# Reading a nanobody interface, mutant by mutant

The starting design is a nanobody (VHH) that sits with all three CDR loops against its target, an SMI1/KNR4 family (SUKH-1) protein from Eubacteriales. Nothing here is measured: every structure and every effect on binding is a model's prediction.

Target sequence: MWAKFDFNDPYEGEIIESINNIPIPVEYIDFMKKHNGGEGDTGKSWLLLYPFEELVEINEDYQEYLKDGFIIGSNGGGELFGINGDGKYFIVPDIVEEEYLTVIGNSIENLPEDINRYWSNQ

Starting nanobody: QVQLVESGGGLVQAGGSLRLSCAASGRSIRYLTVGWFRQAPGKERDIVAAIFGGKGSTYYADSVKGRFTISRDNAKNTVYLQMNSLKPEDTAVYYCNAGFRYLDWDSGSSSWGQGTQVTVSS

Numbering is sequential along each chain, with no antibody scheme applied. CDR1 reaches the target's acidic Glu54 and Asp94, rests on Leu48 and Tyr50, and pairs with the backbone of Gly76. CDR2 meets target Trp46, Asp6, Asn8 and Glu39, while CDR3 covers Asp41, Ser45, Trp46 and Trp119. Each mutant is compared with the baseline, the best design so far, and mutations always refer to the binder.

## 1. Leu32 to Phe, Gly53 to Asn, Gly99 to Asp, Tyr102 to Met

Tyr102 hydrogen-bonds to target Asp41 and lies against Ser45 and Trp46; the other three only graze the target. As a result of these mutations, much predicted affinity is lost.

No reliable pose emerges. Methionine cannot replace the tyrosine hydroxyl, and side chains added at the glycines may crowd the interface.

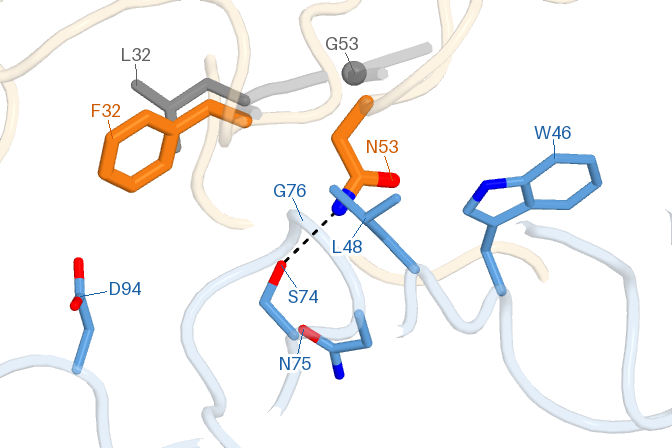
Gly53 to Asn and Leu32 to Phe, with old side chains gray, new ones orange, and target residues including Trp46, Leu48 and Gly76 blue. Here and below, any dashes link polar atoms that lie close in one sampled model; the description keeps to bonds found in a majority of the models.

## 2. Arg27 to Asp, Arg30 to Tyr, Leu32 to Glu, Phe52 to Trp

The arginines form salt bridges with target Asp94 and Glu54, respectively. Leu32 brushes target Gly76, and Phe52 rests on target Trp46. The short version for this mutant: likely worse binding.

Its placement is uncertain, but turning CDR1 from positive to negative plausibly sets it against an acidic surface.

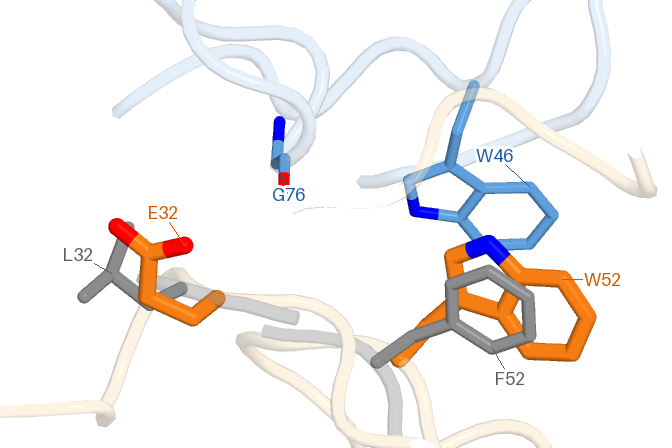
Leu32 to Glu and Phe52 to Trp, with target Trp46 and Gly76.

## 3. Lys55 to His, Phe100 to Gln

Lys55 makes a salt bridge with target Asp6 and hydrogen bonds to Asp6, Asn8 and Glu39. Phe100 skims the target's Gly76 loop. Predicted affinity class for this pair: severely compromised.

The model cannot place it confidently. Histidine, shorter and mostly neutral, probably cannot sustain lysine's polar network.

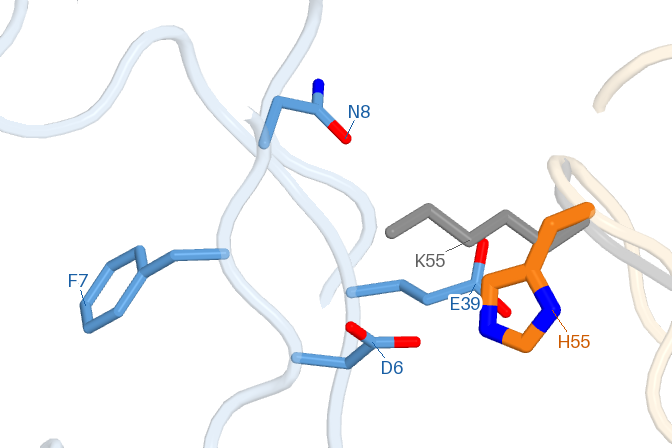
Lys55 to His, laid onto the baseline pose beside target Asp6, Asn8 and Glu39.

## 4. Tyr31 to Ile, Gly99 to Leu

Tyr31 lies on target Leu48 and Tyr50 and hydrogen-bonds to Glu54, while Gly99 lightly meets the Gly76 loop. This variant shows greatly reduced binding in the model.

No dependable contacts can be read. Isoleucine has no hydrogen bond to offer Glu54, and leucine may not fit where glycine does.

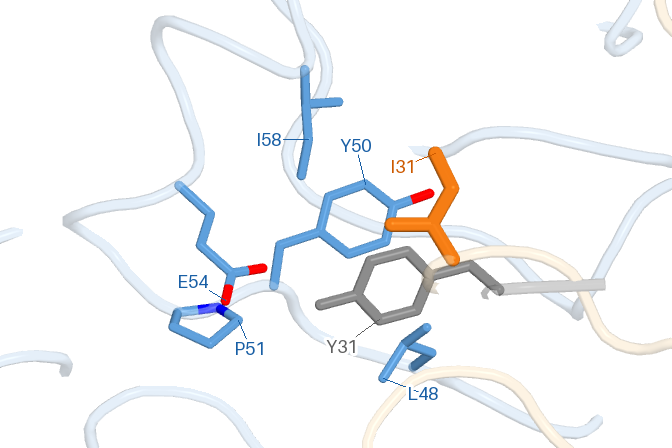
Tyr31 to Ile, with target Leu48, Tyr50 and Glu54.

## 5. Thr33 to Ile, Phe52 to Gln, Gly54 to Ser, Arg101 to Asp

Thr33 shares a backbone hydrogen bond with target Gly76, and Gly54 grazes target Glu39 and Leu48. Phe52 and Arg101 lean on target Trp46 and Trp119, respectively. The computed binding call is much weakened relative to the baseline.

The pose is unresolved. Losing good partners for both tryptophans is one plausible cause, though the four mutations cannot be separated.

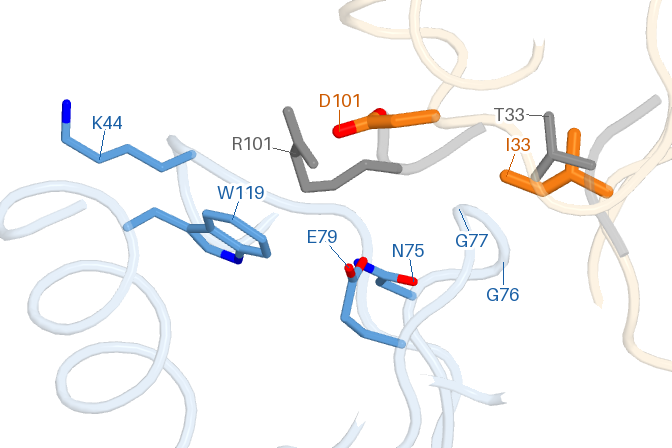
Arg101 to Asp and Thr33 to Ile, with target Gly76, Glu79 and Trp119.

## 6. Thr33 to Pro, Arg101 to Asp

This pair revisits the backbone bond to target Gly76 and the packing against Trp119. With these mutations, the binder is expected to hold the target far more loosely.

Again no trustworthy pose appears. Proline lacks a backbone NH and may disrupt the pairing, while aspartate may be repelled by nearby target Glu79.

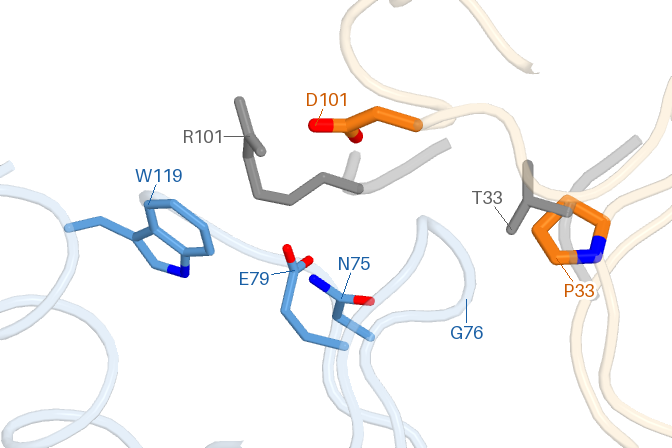
Arg101 to Asp and Thr33 to Pro, with target Gly76, Glu79 and Trp119.

## 7. Leu32 to Thr, Gly53 to Lys

Leu32 just reaches target Gly76, and Gly53 brushes target Glu39, Trp46 and Leu48. As a result of these mutations, predicted affinity falls sharply.

The model settles on no clear arrangement. Such light contacts explain little, although position 53 may lack room for a side chain.

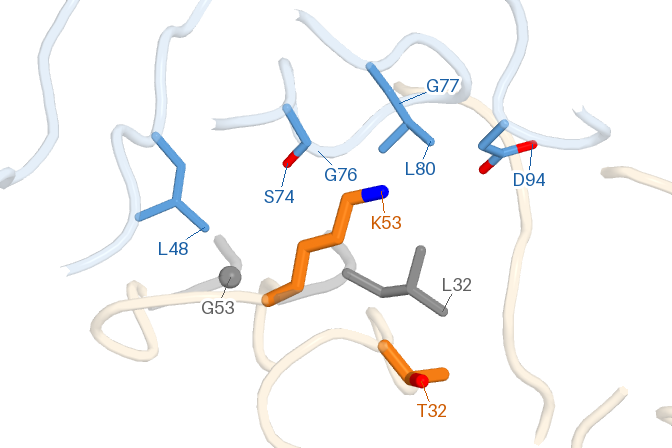
Gly53 to Lys and Leu32 to Thr, with target Leu48, Gly76 and Asp94.

## 8. Arg27 to Met, Gly54 to Asp

Arg27 pairs with target Asp94, while Gly54 sits lightly by target Glu39 and Leu48. The short version for this pair: likely better binding. Both mutations enter the baseline.

Met27 has no lasting contact, but the Asp54 backbone hydrogen-bonds to target Glu39, and binder Thr33 adds a hydrogen bond to Gly76. Binder Lys55 loses its salt bridge and hydrogen bond to Asp6. The new bonds may outweigh the losses, but the contacts alone do not settle why.

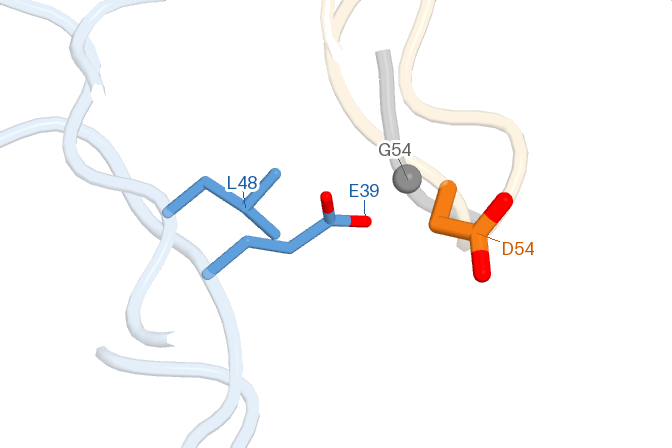
Gly54 to Asp, with target Glu39 and Leu48.

## 9. Leu32 to Gly, Thr33 to Met, Gly56 to Glu, Tyr102 to Val

Leu32 grazes target Gly76, Thr33 bonds to it, and Gly56 skims target Glu39. Tyr102 engages target Asp41, Ser45 and Trp46. Predicted affinity class for this mutant: heavily compromised.

There is no convincing pose to inspect. Valine lacks tyrosine's ring and hydroxyl, and another acid near Glu39 may add repulsion.

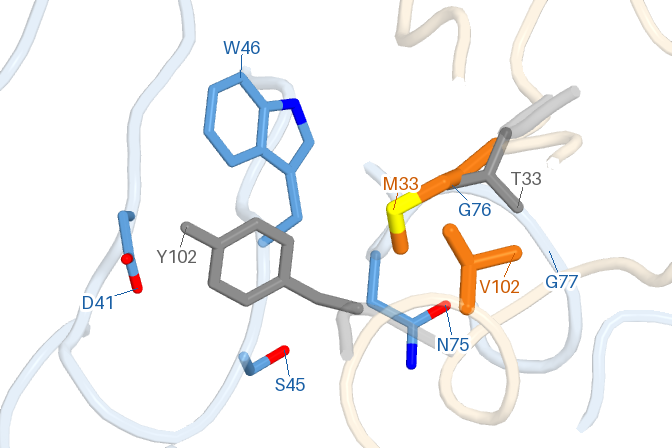
Thr33 to Met and Tyr102 to Val, with target Asp41, Trp46 and Gly76.

## 10. Tyr31 to Phe, Gly56 to Ala, Ser57 to Asn, Gly99 to Ser

Tyr31 hydrogen-bonds to target Glu54, Ser57 rests on target Trp46, and the glycines brush Glu39 and the Gly76 loop. This variant shows far weaker modelled binding.

Its position stays uncertain. Removing the hydroxyl that serves Glu54 could matter, as could enlarging three small residues at the interface.

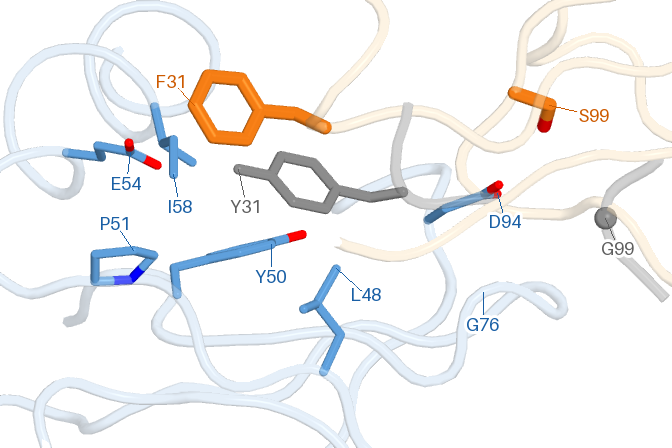
Tyr31 to Phe and Gly99 to Ser, with target Tyr50, Glu54 and Gly76.

## 11. Met27 to Arg, Tyr31 to Arg, Thr33 to Val, Thr58 to Ala

Met27 and Thr58 have no stable partners. Tyr31 engages target Leu48, Tyr50 and Glu54, and Thr33 holds target Gly76. The computed binding call is greatly improved relative to the baseline, and all four mutations carry forward.

Arg27 recovers its salt bridge with Asp94. Arg31 keeps the packing and forms a salt bridge with Glu54. Val33 retains the backbone bond and packing at Gly76, while Ala58 makes no steady contact. Better charge pairing probably drives the gain, even though binder Asp54 now lies near the like-charged target Glu39.

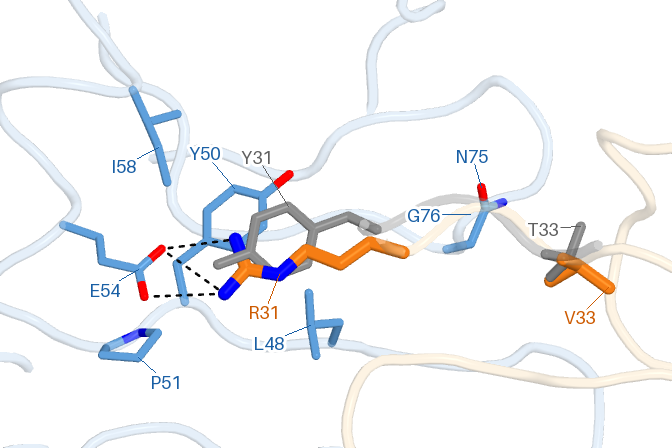
Tyr31 to Arg and Thr33 to Val, with target Leu48, Tyr50, Glu54 and Gly76.

## 12. Arg31 to Asp, Gly99 to Ala

Arg31 crosses target Leu48 and Tyr50 to pair with Glu54, and Gly99 grazes target Gly76 and Gly77. With these mutations, the binder is predicted to hold the target more loosely.

Asp31 hydrogen-bonds to target Tyr50 and Ser74 but gives up Leu48 and Glu54. Ala99 touches what glycine did, so the charge reversal seems the likelier cause.

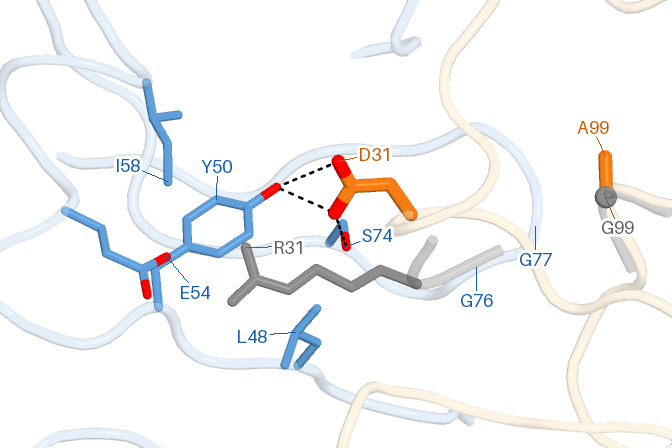
Arg31 to Asp and Gly99 to Ala, with target Tyr50, Glu54, Ser74 and Gly76.

## 13. Arg31 to His, Gly53 to Gln, Phe100 to Leu, Tyr102 to Glu

Arg31 and Tyr102 bond to target Glu54 and Asp41, respectively. Gly53 skims target Glu39 and Trp46, and Phe100 the Gly76 loop. As a result of these mutations, a great deal of predicted affinity is lost.

No firm pose results. Histidine is probably a poor salt-bridge partner, and Glu102 would bring negative charge toward Asp41.

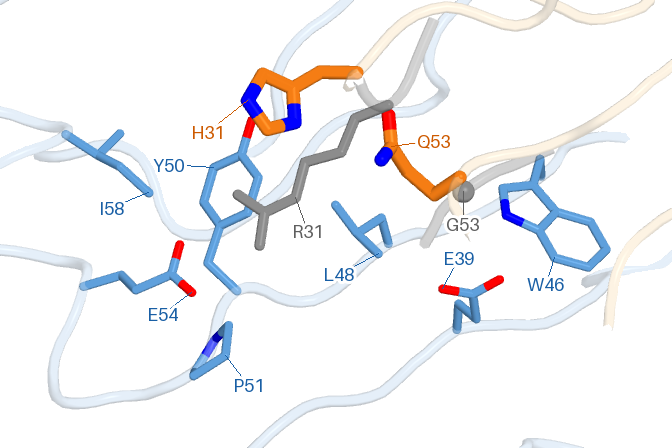
Arg31 to His and Gly53 to Gln, laid onto the baseline pose beside target Glu39, Trp46, Tyr50 and Glu54.

## 14. Arg30 to Gln, Leu32 to Tyr

Arg30 forms a salt bridge with target Glu54, and Leu32 brushes target Gly76. The short version for this pair: likely much worse binding.

Gln30 only grazes target Leu48 and Glu54. Binder Arg31 loses both of those partners and rests on target Ile58. New hydrogen bonds, from Tyr32 to target Asp94 and from the Phe52 backbone to target Trp46, apparently cannot repay the two lost salt bridges.

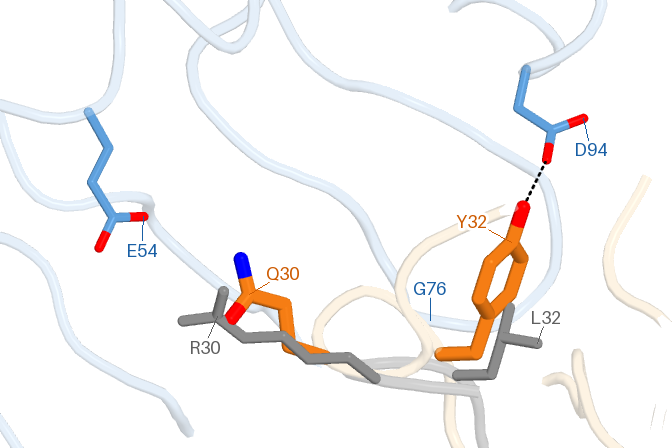
Leu32 to Tyr and Arg30 to Gln, with target Glu54, Gly76 and Asp94.

## 15. Phe100 to Leu, Ser109 to Arg

Phe100 lightly meets target Gly76 and Gly77, and Ser109 has no consistent contact. Predicted affinity class for this pair: improved. Both mutations join the baseline.

Leu100 keeps the same light contacts, and Arg109 just reaches target Asp94. Extra positive charge near that acid may help, but the contacts are too slight to explain the gain securely.

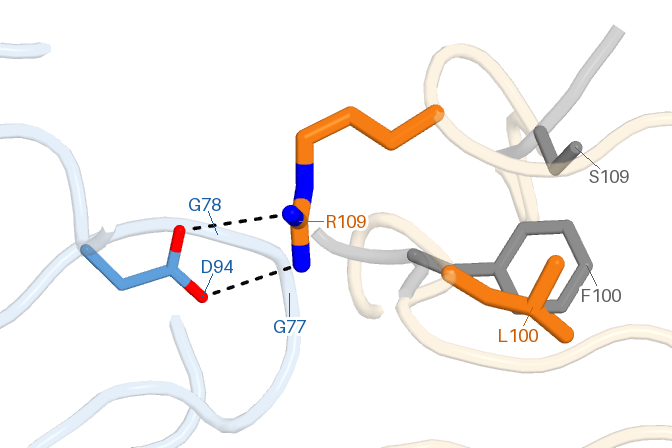
Phe100 to Leu and Ser109 to Arg, with target Gly77, Gly78 and Asp94.

## What this target wants

Mutant 15 is the best design overall, with a confidently modelled interface and far better predicted binding than the start. It differs by Arg31, Val33, Asp54, Ala58, Leu100 and Arg109.

Final nanobody: QVQLVESGGGLVQAGGSLRLSCAASGRSIRRLVVGWFRQAPGKERDIVAAIFGDKGSAYYADSVKGRFTISRDNAKNTVYLQMNSLKPEDTAVYYCNAGLRYLDWDSGRSSWGQGTQVTVSS

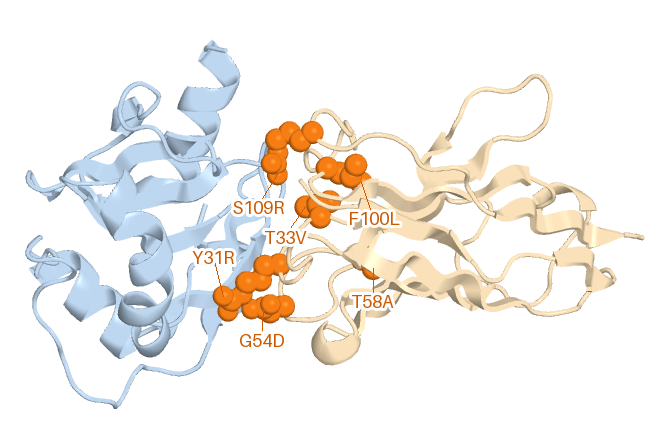
The final complex, with the target pale blue, the binder pale orange, and side chains that differ from the start as orange spheres.

The predictions favor a positive CDR1: arginines at 30 and 31 for target Glu54 and, less essentially, at 27 for Asp94. Position 33 suits compact valine or threonine, its backbone paired with target Gly76.

Elsewhere the favored binder keeps Phe52, Ser57 and Tyr102 around target Trp46, with the tyrosine also bonding to Asp41. Binder Arg101 covers target Trp119, Lys55 serves target Asp6 and Asn8, and the Asp54 backbone meets target Glu39.

The predictions argue against acids in CDR1 or at 101 and 102, and against replacing Leu32 or enlarging Gly53, Gly56 or Gly99. These warnings come from combined mutations, so each remains an inference about the individual position.